# A nanobody against a basic and hydrophobic face of a CRM domain protein

The site on this target, a CRM domain-containing protein from Myxococcia, posed a mixed chemical problem. Lysine, arginine and histidine side chains surrounded a patch of alanine, leucine and phenylalanine, so a binder had to cover a nonpolar surface while accommodating the positive charge around it. All structures and outcomes described here came from computational prediction, and none was measured in a laboratory.

Target sequence: MPLTGKQRRHLRALGHHLEPVVIVGQSGVTEGVIAAVEQALQDHELIKVKINEGPETRQEASARIAEGTGAEQAQLLGRTALYFKKRKEKSKFEKF

Starting nanobody (VHH) sequence: QVQLQESGGGLVQAGGSLRLSCAVSGSILSEIVFGWYRQAPGKQREFVASIINKGITLYRDSVKGRFTISRDNAKNTVYLQMNSLKPEDTAVYYCNAFELESDDDDDDEEYWGQGTQVTVSS

Residues were numbered sequentially along each chain, without an antibody numbering scheme. Each trial applied a set of edits to the template, meaning the best design up to that point.

In the starting model, binder V33, F98 and L100 lay along the target helix carrying H10, A13 and L14, while CDR2 residues I52, I56 and L58 covered target L14, F93 and F96. Binder E31, D103 and D105 formed salt bridges with target K6, R9 and R12, respectively. Target H17 touched framework residues Y37 and W112 and formed a hydrogen bond with binder E110.

## The helix face and its surroundings

Trial 1 introduced L58F/L100F, and the predicted grip on the target loosened. In the template, binder L58 rested against target L14 and F93, and L100 in CDR3 against target R9, H10 and A13. The variant could not be placed reliably on the target, so its new contacts were unknown. Both edits swapped a flexible side chain for a larger, rigid ring, and the loss could not be assigned to either.

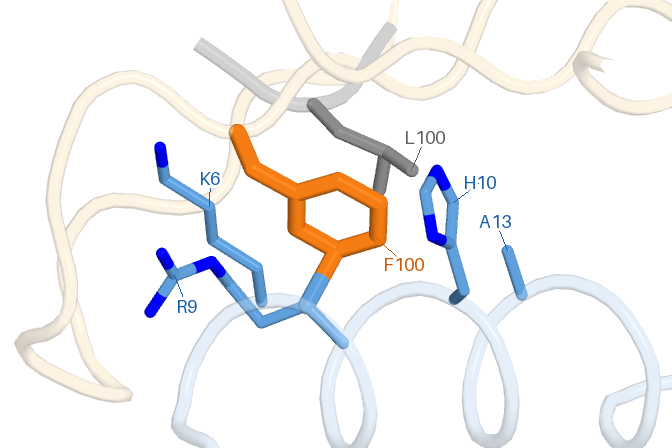
L100F is shown near target K6, R9, H10 and A13, with the old side chain in gray, the new one in orange and target residues in blue. Here and below, any dashes link polar atoms that lie close in one sampled model; the text counts only contacts that most of the models share.

In trial 2, the CDR3 edits S102R/D108S were a setback for predicted binding. Binder S102 had only grazed target R9, and D108 had no consistent partner. No dependable binding mode emerged. Together the edits made the loop more positive, which plausibly suited the arginine-rich helix poorly.

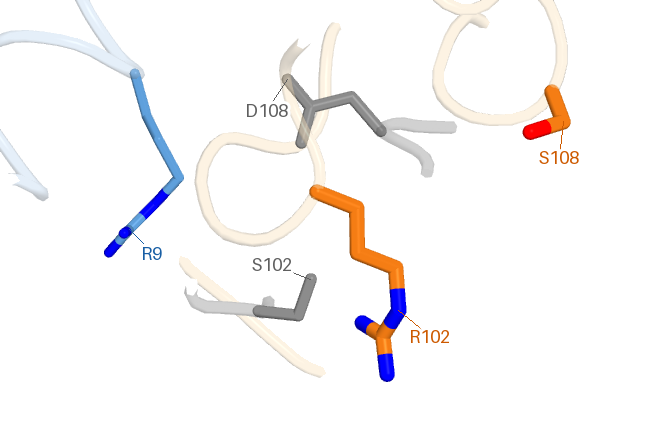
S102R/D108S is shown near target R9, with the variant superimposed on the template's pose.

With E31Y/V33W in trial 3, the modelled hold on the target weakened. These CDR1 edits removed the acid that paired with target K6 and put the largest side chain where a small valine had met target H10, A13 and L14. The variant's position was uncertain, and either lost charge pairing or crowding could have been responsible.

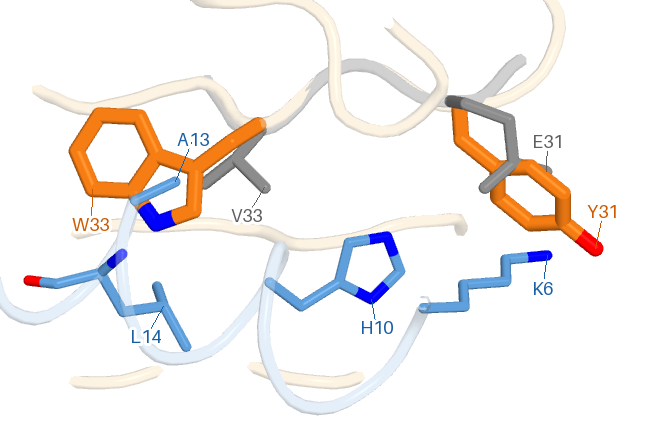
E31Y/V33W is shown with target K6, H10, A13 and L14, the variant overlaid on the template's pose.

Trial 4 examined I52W/L100Q, and the result was a loss in predicted binding relative to the template. Binder I52 had contacted target L14 and F96, and L100 had covered part of the helix. No reliable arrangement was found. Tryptophan may have been too bulky at position 52, and glutamine's amide may have been a poor partner for the methyl group of target A13.

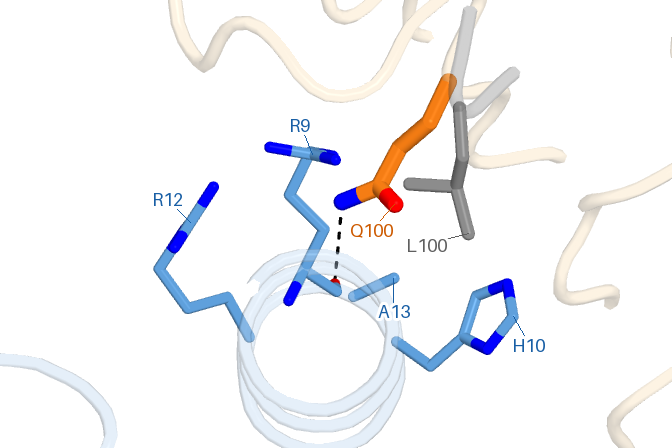
L100Q is shown beside target R9, H10, R12 and A13.

The computed grip of the S50D/D108N variant, in trial 5, loosened. Binder S50 had lain at the edge of target L14, and the variant did not settle into a clear pose. An aspartate there may have paid for shedding water beside a hydrophobic residue, although D108N also removed a negative charge from CDR3.

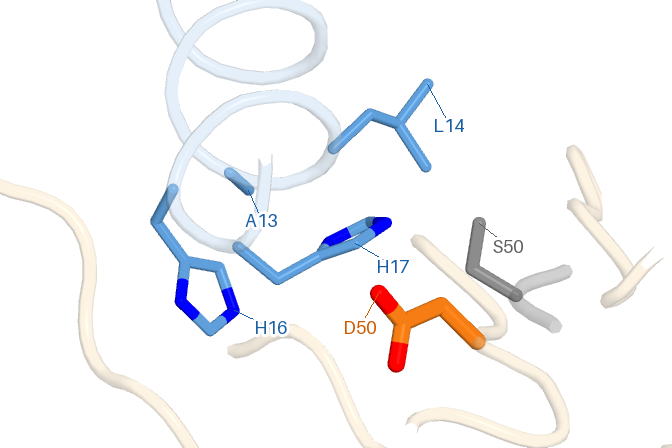
S50D is shown with target A13, L14, H16 and H17.

Introduced in trial 6, I56M/L100H set predicted binding back. Binder I56 had leaned on target F93 and F96, and L100 on R9, H10 and A13. The new contacts could not be established. Methionine kept the nonpolar character but lost isoleucine's branched shape, while histidine brought a polar ring to a position that had supplied hydrocarbon.

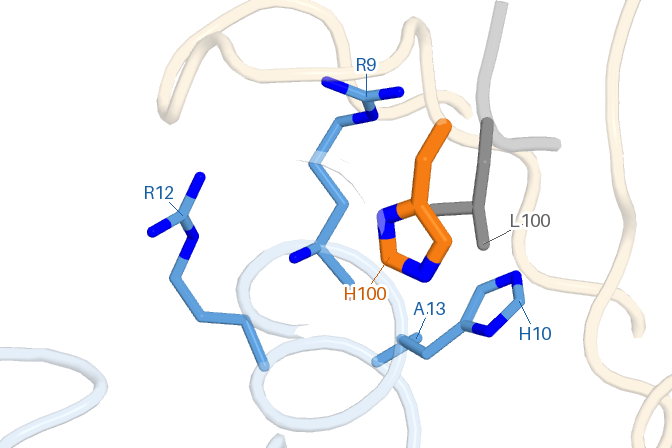
L100H is shown near target R9, H10, R12 and A13, with the variant placed on the template's pose.

## The polar rim and neighboring nonpolar contacts

With K54G/D103G/E110V in trial 7, the predicted hold slackened. Binder K54 had only brushed target K95, but D103 had paired with target R9 and E110 had hydrogen-bonded to target H17. The complex was left poorly defined. Neither replacement for the acids could make those side-chain interactions, and the two glycines may also have made the loops more mobile.

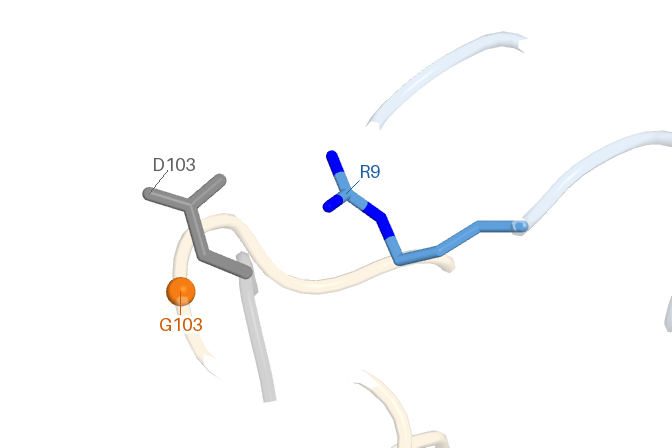
D103G is shown beside target R9.

Trial 8 tested D105L/E110L, and computed binding fell below that of the template. Binder D105 had lain against target R12 in a salt bridge, and E110 had been the polar partner of target H17. Although no trustworthy pose was obtained, the loss was consistent with this rim preferring carboxylates to added hydrophobic surface.

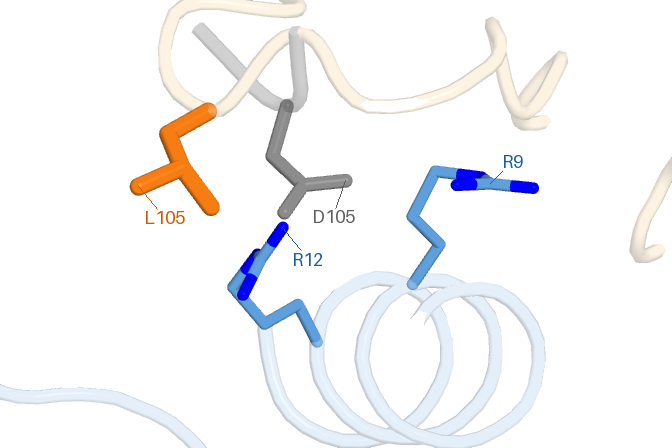
D105L is shown with target R9 and R12, the variant superimposed on the template's pose.

In trial 9, the V33S/L100H variant had a looser predicted grip. Both original binder residues had touched target H10 and A13, and V33 had also reached L14. The variant's placement was unresolved. Making both positions polar probably weakened the nonpolar cover over the middle of the helix.

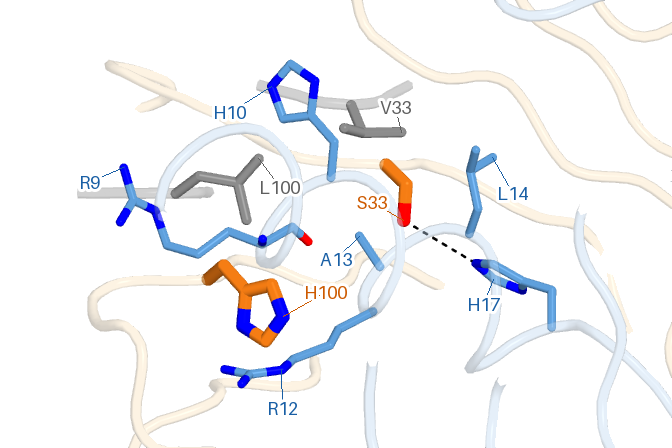
V33S/L100H is shown with target R9, H10, R12, A13, L14 and H17.

Trial 10 brought I56M/T57Y into CDR2, a setback for modelled binding. Binder I56 had contacted target F93 and F96, whereas T57 had made only slight contact with target K92. No convincing pose resulted, so the contacts offered no explanation. I56M had now appeared in two weaker variants, but never alone.

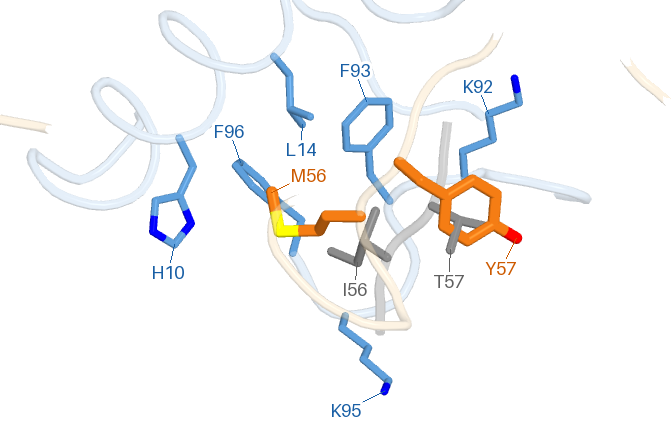
I56M/T57Y is shown among target H10, L14, K92, F93, K95 and F96.

With I52H/D105S in trial 11, the expected hold on the target loosened. The edits put a polar ring where binder I52 had met target L14 and F96, and removed the charge that paired with target R12. The binding geometry remained uncertain. Like tryptophan, histidine may have fitted poorly at position 52, though the missing salt bridge was an equally plausible cause.

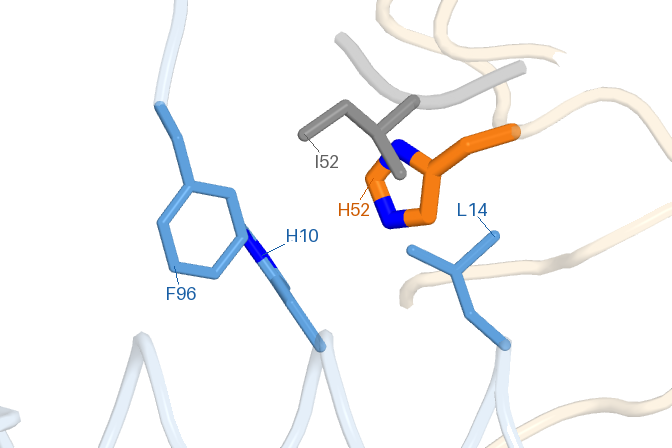
I52H is shown near target H10, L14 and F96.

For L100M/D103N/D105Y, examined in trial 12, predicted binding was poorer than the template's. Methionine was a mild replacement for the leucine on the helix, but the other edits neutralized the partners of both target R9 and R12. The variant had no well-defined position. Asparagine and tyrosine can form hydrogen bonds but not salt bridges, which may have mattered here.

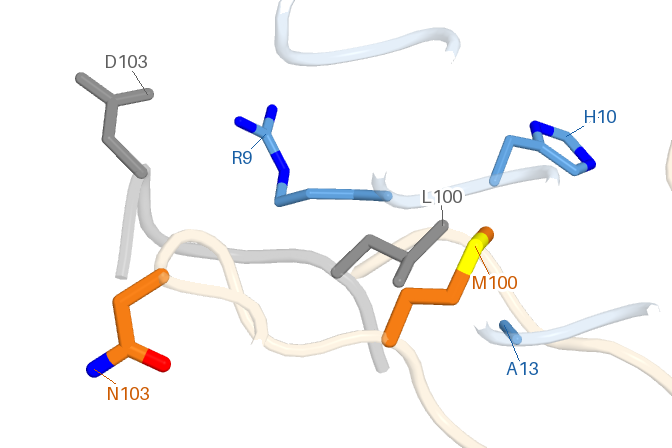
L100M/D103N is shown with target R9, H10 and A13.

## Loop contacts from the helix to the aromatic patch

The modelled grip of E31D/V33L/F98L, in trial 13, loosened. These edits preserved chemical class but shortened the acid reaching target K6, enlarged the side chain over target H10, A13 and L14, and removed the ring against target A13 and H16. No clear pose was recovered. The outcome suggested that reach and shape mattered in at least one of these positions.

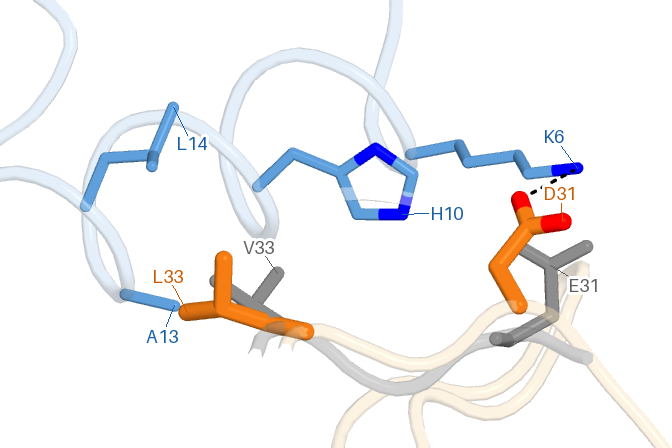
E31D/V33L is shown near target K6, H10, A13 and L14.

In trial 14, V33F/T57L/L100F was a setback for computed binding. Binder T57 had been marginal to target K92, while V33 and L100 had shared target H10 and A13. The variant could not be located with confidence. Two rings on the same stretch of helix may have crowded it, though smaller or more polar replacements at these positions had also accompanied losses.

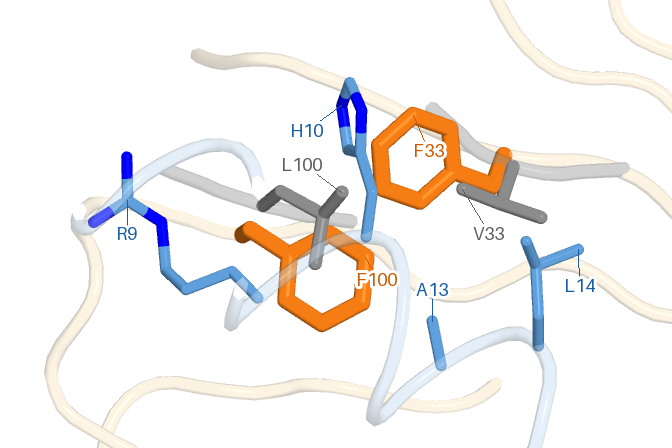
V33F/L100F is shown with target R9, H10, A13 and L14, the variant overlaid on the template's pose.

With N53D/K54F in trial 15, the predicted hold on the target tightened greatly. Binder N53 had had no consistent contact, whereas D53 touched target K6 and H10 and formed a salt bridge with K6. Binder K54 had merely skirted the like-charged target K95, whereas F54 lay against target K6, Q7, H10 and F96.

Elsewhere, binder E31 gained a salt bridge with target R9 and F98 reached target H17, while D103 lost its bridge to R9 and D105 its close packing with R12. The gain plausibly came from giving two underused positions a complementary charge and an aromatic surface, though their shares could not be separated. This variant became the template.

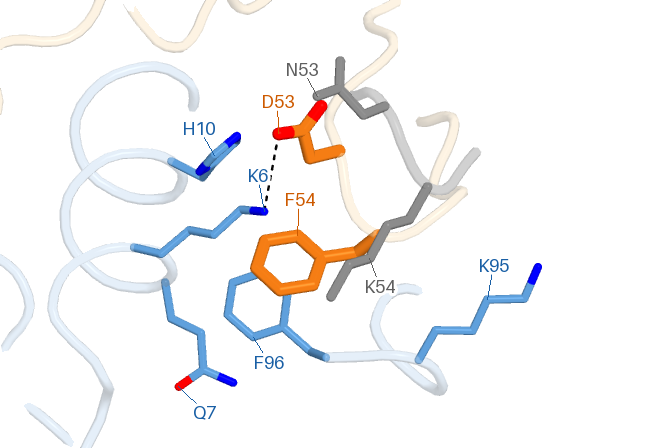
N53D/K54F is shown with target K6, Q7, H10, K95 and F96.

Trial 16 examined I52G/L58F/E101L on that template, and the result was a gain in predicted binding. Binder I52 had by then been resting against target H10 and L14, which G52 only skimmed. F58 kept the contacts of L58 with target L14, K92 and F93 and added L18 and L46. Binder E101 had been peripheral to target R9 and R12, and L101 had no lasting contact.

The pose shifted as well. Binder E31 traded its salt bridge with target R9 for packing against it and gained a hydrogen bond to H10. Binder V33 moved from target H10 to L14, and D53 no longer lay against K6. Removing the side chain at position 52 may have let F58 settle further into the hydrophobic patch. L58F had been part of a weaker variant in trial 1, so its value probably depended on the accompanying edits. All three edits were kept.

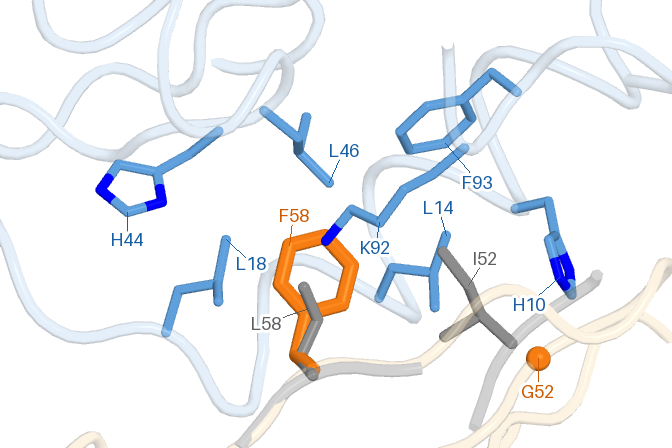
I52G/L58F is shown with target H10, L14, L18, H44, L46, K92 and F93, the previous binder superimposed on the new pose.

## The interface as a whole

The best design came from trial 16 and carried I52G/N53D/K54F/L58F/E101L. It was predicted to bind far better than the starting nanobody, although its modelled interface was only moderately certain.

Final sequence: QVQLQESGGGLVQAGGSLRLSCAVSGSILSEIVFGWYRQAPGKQREFVASIGDFGITFYRDSVKGRFTISRDNAKNTVYLQMNSLKPEDTAVYYCNAFELLSDDDDDDEEYWGQGTQVTVSS

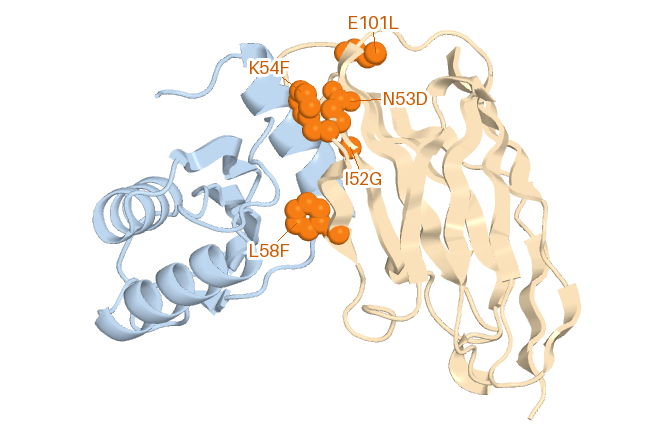
The whole final complex is shown with the target in pale blue, the binder in pale orange and the side chains that differ from the start as orange spheres.

The predictions favored a broad hydrophobic surface on CDR2. Binder F54 met target K95 and F96, I56 covered L14, F93 and F96, and F58 extended to L18 and L46, with glycine at position 52. Along the helix they favored keeping the aliphatic V33 and L100 and the aromatic F98, all touching target A13. Framework Y37 and F47, together with S50, surrounded target H17.

At the rim, the predictions favored acids. Binder E31, D103 and D105 paired with target K6, R9 and R12, and E110 hydrogen-bonded to H16. Binder D53 ended against target H10, with a hydrogen bond involving the backbone.

The changes they disfavored included replacing V33 or L100, putting a ring at position 52, placing an acid at position 50 beside target L14, adding positive charge near R9 and neutralizing the acids that engaged the rim. Because every edit was tested in combination, these preferences were inferred from groups of changes and were not established for any single residue.